A surface rich in lysine and arginine, set beside a cysteine-bearing loop, poses a mixed chemical problem: a binder must accommodate flexible positive charges, small nonpolar patches and exposed backbone all at once. Here that surface belongs to a bacterial FmdB zinc ribbon domain-containing regulatory protein, and the binder is an antibody Fv. All structures and outcomes below are computed, not measured.

Target: MKFLYKFACFDCRVAFKRRATKESNTGSTWQADSEVVHNCPNCGRRMAFLGRNFRAPKQSDKNRWQSAMLLWEAGFRYCGSGYHEDPALPESKAEAIEFIKNNLSHTQRIASGSCWEKYI

Starting design: VH: QITLKESGPTLVKPTQTLTLTCTVSGFEKNGPSVNWIRQPPGKALEWLGVIYGNGTKEYNAAFMSRLTITKDNSKNQVVLTMNNMDPVDTATYYCARISIKRGVAILEYWGQGTLVTVSS VL: DIQMTQSPSSLSASVGDRVTITCKASQDIDSFLAWYQQKPGKAPKLLIYDASTRVTGVPDRFSGSGYGTDFTFTISSLQPEDIATYFCQQLLDLYLTFGQGTKLEIK

Predicted starting complex, target first:
């Protein structure tokens, strides 16, 4: 059984569900990155891999989209089974900035290449 | 409420240039992508290309050398230009626009189609 | 390119019959498949997306199923107004590709 994951276009503030593995393996709810490139149907640009549990905000909700983008840049992914004790990912830009600073060891911060240093 | 309408119908002689205009009404901004698709009589639909909201374009490789898609922002129009027309290019031409439902991009909005006949 | 192969190319059936059309993708497209109805002289109308999800307002007699490469479209009880060409489209790749269509006739 293969997982479908959420890919976002931050420029267009839309999300799409897609496969993130090239082979017939199921993947993981803890997957940090995609093996497959997907481009935004709305603008053609490469989309960001957010994880299976991402729930796209309304397109008009810029604050929630900015939060998602900051968390993504900092290495957070919307991943896992929900059986961890770390706090839920925030939904506003201001909360996200403070959250990143205080949660660098967070269970859902599983991606490499983070830009977290610009928020210290 | 979103509607699309192709100009035409058009009779074109071999070697001449085809120009079709897609007028889009009922638009929500954000400049959604517009696709051009054709259907030769009795044959499958054939994708020609897309222009994205940001003005970038993608073309079917088979038509790339003679196909141009542009936007006229002042008139809410997308323009298809195809050089060096041949009788095999006789088809109904459609413009179509995506919508996004449950993380899936679908071609929900179609123009009525316009017949282009290429004959001497 | 993801090639879409549809069968049969044409079909003749009576009112009330169950109609089945198949679509095969050249590679695994998961559930990313749409079915369209195209009546003569008209633009295509989307009926089903994501393999099995009906668009709001589409009658229950239209259904879709399948996953991976093999997909089925069914009309459970054919009505006179269902005369049309039906075709599939993969929803995975931005390079759009369509099945060649199945022309459905009554009688």
């Amino acid at each position: 059984m293969k997982f479908l994951y959420k890919f976002a276009c931050f420029d267009c503030r839309v999300a799409f569900k897609r496969r993130a593995t090239k082979e017939s393996n199921t993947g993981s709810t803890w997957q940090a990155d995609s093996e497959v490139v997907h481009n935004c149907p709305n603008c053609g640009r490469r989309m960001a891999f957010l994880g299976r549990n991402f729930r796209a905000p309304k397109q008009s909700d810029k604050n929630r989209w900015q939060s998602a983008m900051l968390l993504w840049e900092a290495g957070f992914r919307y991943c896992g089974s929900g059986y961890h004790e770390d706090p839920a990912l925030p939904e506003s830009k201001a909360e996200a900035i403070e959250f990143i600073k205080n949660n660098l060891s967070h269970t859902q911060r599983i991606a490499s290449g983070s830009c977290w240093e610009k928020y210290i | 409420q979103i509607t699309l309408k192709e100009s035409g119908p058009t009779l074109v002689k071999p070697t001449q240039t085809l120009t079709l205009t897609c007028t889009v009404s009922g638009f929500e901004k954000n400049g959604p992508s517009v696709n051009w698709i054709r259907q030769p009589p009795g044959k499958a639909l054939e994708w020609l290309g897309v222009i994205y909201g940001n003005g970038t374009k993608e073309y079917n490789a088979a038509f790339m050398s003679r196909l141009t898609i542009t936007k006229d922002n002042s008139k809410n129009q997308v323009v298809l230009t195809m050089n060096n027309m041949d009788p095999v290019d006789t088809a109904t031409y459609y413009c179509a626009r995506i919508s996004i439902k449950r993380g899936v991009a679908i071609l929900e909005y179609w123009g009525q189609g316009t017949l282009v006949t290429v004959s001497s | 390119d993801i090639q879409m192969t549809q069968s049969p190319s044409s079909l003749s059936a009576s009112v009330g019959d169950r109609v089945t059309i198949t679509c095969k993708a050249s590679q695994d497209i998961d559930s990313f498949l749409a079915w369209y109805q195209q009546k003569p002289g008209k633009a295509p109308k989307l009926l089903i997306y994501d393999a099995s999800t009906r668009v709001t307002g589409v009658p229950d007699r239209f259904s879709g199923s399948g996953y991976g490469t093999d997909f089925t479209f069914t009309i459970s009880s054919l009505q006179p107004e269902d005369i049309a060409t039906y075709f599939c489209q993969q929803l995975l790749d931005l390079y759009l590709t369509f099945g060649q269509g199945t022309k459905l006739e009554i009688k």

The prefixes H: and L: mark the binder's heavy and light chains, each numbered sequentially; unprefixed residues are the target's. The parent is the best design so far.

## Design 1

H:Y52 rests against C43 and G44, and H:I100 against V14 and F16. Would you expect H:Y52P/H:I100L to destabilise the complex?

Result: No, predicted stability stays about the same, and the parent is kept. Proline retains G44, while leucine meets C12, V14 and N42. The binder shifts, and new backbone hydrogen bonds to N42 and C43 may offset lost light-chain contacts.

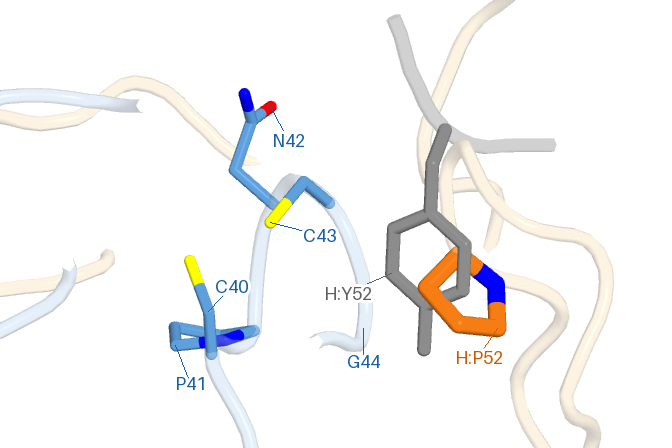
H:Y52P beside P41, C43 and G44, with the old side chain gray, the new one orange and target residues blue. Dashes in these pictures mark polar contacts in a single prediction; the text counts only contacts that most of the models share.

## Design 2

L:F32 lies against L4 and K17, while L:L92 grazes R18. Were the binder to carry L:F32W/L:L92Q, how would it fare?

Result: Likely far worse than the parent. No reliable placement emerges. The larger tryptophan may not fit, but either substitution could be responsible.

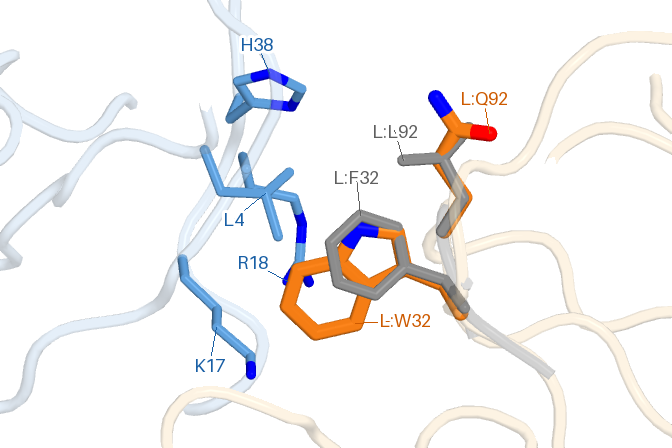
L:F32W/L:L92Q overlaid on the parent's pose, near L4, K17 and R18.

## Design 3

H:S33 hydrogen-bonds to the P41 backbone, and L:L91 brushes R18. Is H:S33N/L:L91Q an improvement or a regression?

Result: Neither; predicted binding is on par, and the parent stays. Asparagine bonds to the N42 backbone instead, and glutamine still only brushes R18. The binder moves, apparently trading old contacts for others of similar worth.

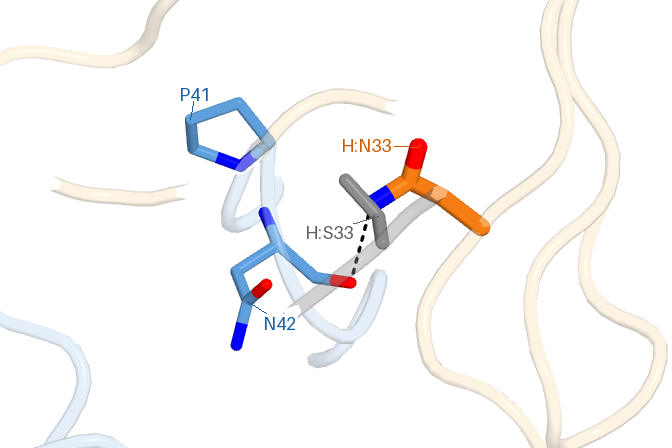
H:S33N beside P41 and N42.

## Design 4

H:T56 scarcely reaches C43, while L:L94 leans on N39 and P41. Would H:T56V/L:L94K make the binder better?

Result: Probably not; it looks worse, and its position on the target is uncertain. An added lysine may be unwelcome near so basic a surface, though its effect is not isolated.

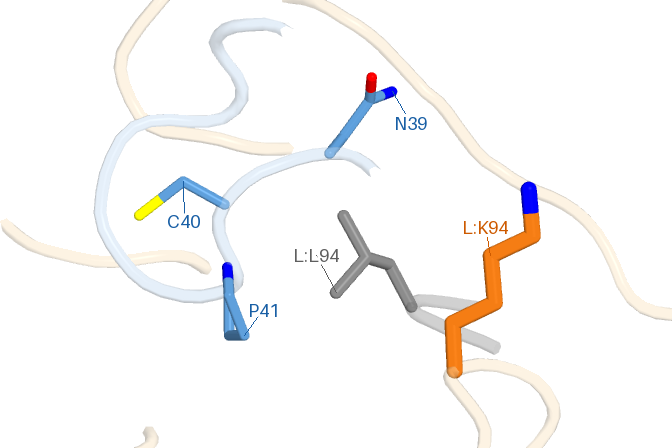
L:L94K near N39, C40 and P41.

## Design 5

H:G103 skims the strand from A15 to R18, and L:D28 forms a salt bridge with K2. True or false: H:G103V/L:D28W changes binding very little.

Result: False; predicted binding deteriorates. The new contacts cannot be assigned reliably. Removing the aspartate's charge is a plausible cost, as is crowding the strand with a branched valine.

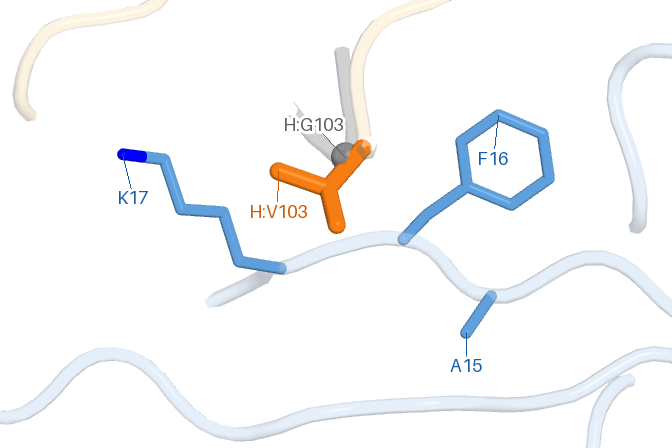
H:G103V alongside A15, F16 and K17.

## Design 6

H:Y52 covers C43 and G44, and H:N54 lightly contacts C43 and R45. Would you expect H:Y52R/H:N54T to destabilise the complex?

Result: Yes, it is predicted to be much less stable, with no well-defined arrangement. Arginine could be repelled by nearby R45, although threonine may also contribute.

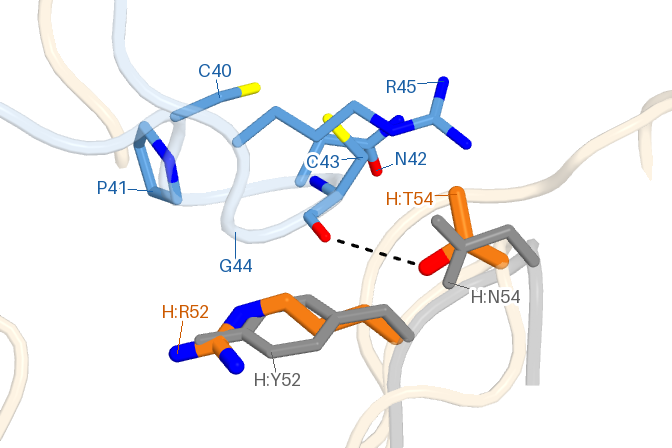
H:Y52R/H:N54T beside the loop from C40 to R45.

## Design 7

L:V55 makes no lasting target contact, while L:L94 touches N39 and P41. How would a binder carrying L:V55A/L:L94P fare against the parent?

Result: Likely better, and both substitutions are carried forward. Neither new residue steadily touches the target, yet H:S33 gains a backbone hydrogen bond with N42 and H:Y52 reaches P41. Local contacts do not explain the gain; proline may stiffen its loop and let the heavy chain settle, but the pair is not separated.

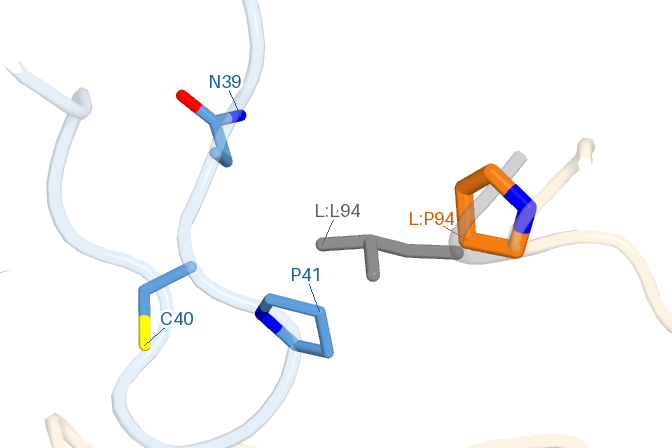
L:L94P near N39, C40 and P41.

## Design 8

H:Y52 now spans P41, C43 and G44. In terms of binding, is H:Y52I an improvement or a regression?

Result: A large predicted regression, leaving no dependable pose. A flat ring probably suits this loop better than branched isoleucine. Proline is tolerated in Design 1, but alongside another substitution and in a shifted pose.

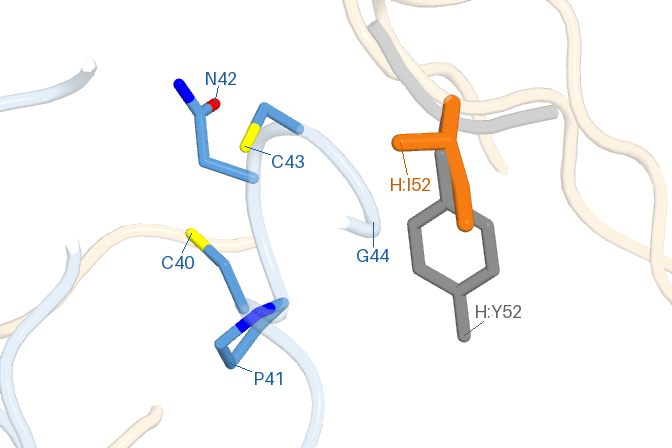
H:Y52I overlaid on the parent's pose, beside P41, C43 and G44.

## Design 9

H:Y52 lies over that same loop, and L:D30 pairs with R19. Would H:Y52A/L:D30A make the binder better?

Result: Probably not; it looks far worse and cannot be placed with confidence. The alanines remove both a broad ring and a complementary charge, and either loss could matter.

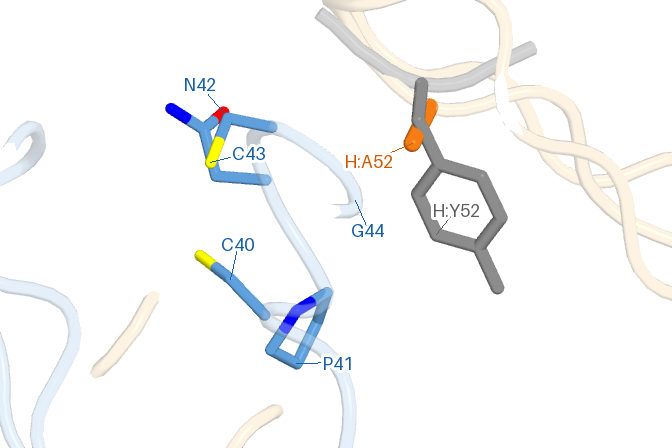
H:Y52A beside P41, C43 and G44.

## Design 10

H:P32 grazes N42, while H:N54 now nestles against C43 and hydrogen-bonds to its backbone. True or false: H:P32L/H:N54D changes binding very little.

Result: False; predicted binding deteriorates sharply, and the geometry is unresolved. Aspartate lacks asparagine's side-chain hydrogen-bond donor, and replacing proline may loosen the binder's loop. Either could disturb the fit.

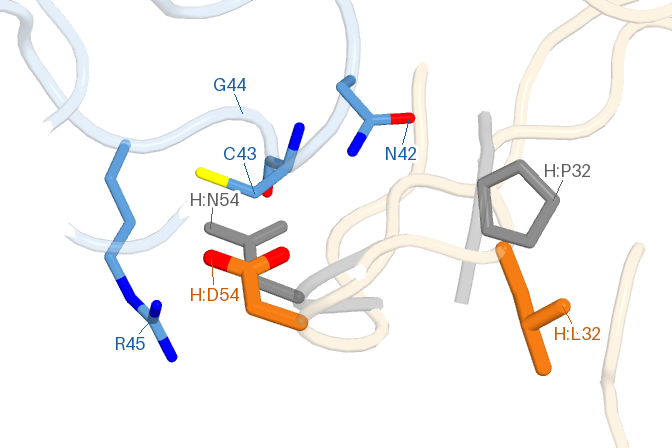
H:P32L/H:N54D near N42, C43, G44 and R45.

## Design 11

H:G103 shares a backbone hydrogen bond with K17, and L:D30 forms a salt bridge with R19. Would you expect H:G103E/L:D30Y to destabilise the complex?

Result: No, the complex is predicted to be stabilised, and this becomes the parent. Glutamate keeps the backbone bond, lies along K6, A15 and F16, and forms a salt bridge with K6. Tyrosine meets L4. Together these gains seem to outweigh the R19 salt bridges lost from L:D30 and L:D28.

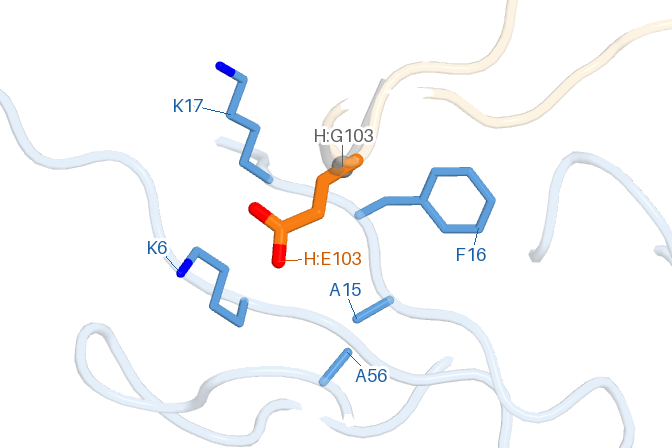
H:G103E among K6, A15, F16 and K17.

## Design 12

H:I98 presses against P41 and N42, and L:Y30 against L4. Were the binder to carry H:I98L/L:Y30D, how would it fare?

Result: Likely worse than the parent. Leucine keeps P41 but loses N42, and aspartate exchanges L4 for salt bridges with K2 and R19. Close packing may be worth more here than extra charge pairs, which compete with water.

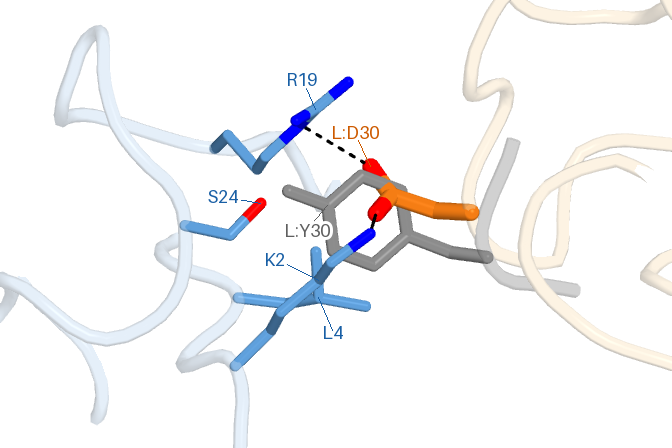
L:Y30D near K2, L4 and R19.

## Design 13

L:L92 has no persistent contact with the target. Is L:L92D an improvement or a regression over the parent?

Result: A predicted improvement, and it is carried forward. Aspartate forms salt bridges with R18 and R19 and a backbone hydrogen bond to R18. Elsewhere, H:V104 reaches K17 and L:D28 hydrogen-bonds to R19. The likely reason is that an idle nonpolar group gives way to a charge matching the arginines.

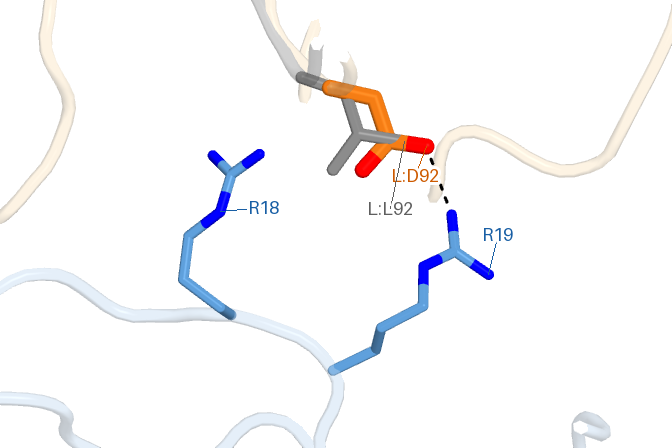
L:L92D beside R18 and R19.

## Design 14

H:N54 hydrogen-bonds to C43 and touches G44, while L:D92 pairs with R18 and R19. Would H:N54L/L:D92Q make the binder better?

Result: Probably not; it looks worse. Leucine keeps the backbone-to-backbone bond with C43 and reaches R45, but loses the side-chain hydrogen bond. Glutamine holds neither arginine. Both losses plausibly contribute.

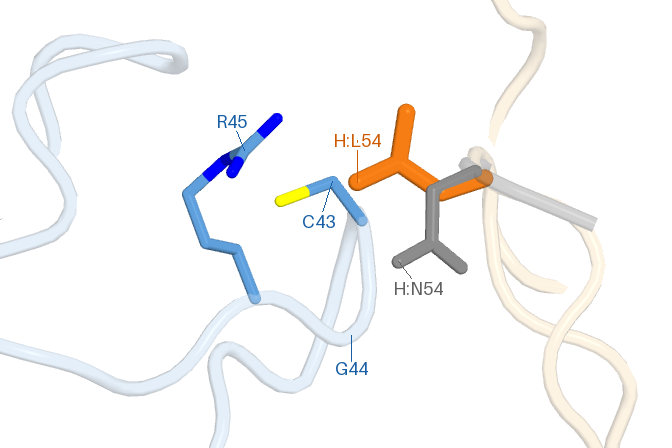
H:N54L beside C43, G44 and R45.

## What the target wants

The best overall is Design 13, predicted to bind far better than the start. It carries H:G103E/L:D30Y/L:V55A/L:L92D/L:L94P.

Final design: VH: QITLKESGPTLVKPTQTLTLTCTVSGFEKNGPSVNWIRQPPGKALEWLGVIYGNGTKEYNAAFMSRLTITKDNSKNQVVLTMNNMDPVDTATYYCARISIKREVAILEYWGQGTLVTVSS VL: DIQMTQSPSSLSASVGDRVTITCKASQDIYSFLAWYQQKPGKAPKLLIYDASTRATGVPDRFSGSGYGTDFTFTISSLQPEDIATYFCQQLDDPYLTFGQGTKLEIK

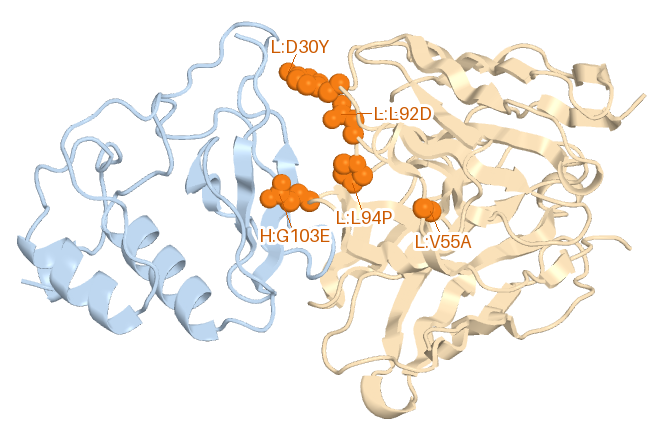
The whole final complex, with the target pale blue, the binder pale orange and side chains that differ from the start as orange spheres.

On the basic face, the predictions favor well-placed acids: H:E103 at K6, L:D28 at K2, L:D50 at K17 and, most directly supported, L:D92 at R18 and R19. Nonpolar patches take nonpolar partners, with the rings of L:Y30 and L:F32 at L4, and H:I100 at V14 and F16.

Along the loop from P41 to G44, they favor close fit from aromatic H:Y52 and aliphatic H:I98 and H:A105, plus hydrogen bonds to the target's backbone from compact H:S33, H:G53 and H:N54.

They argue against isoleucine in place of H:Y52. Less certainly, because those substitutions come in pairs, they also discourage adding positive charge, enlarging L:F32, replacing H:N54 or neutralising L:D92.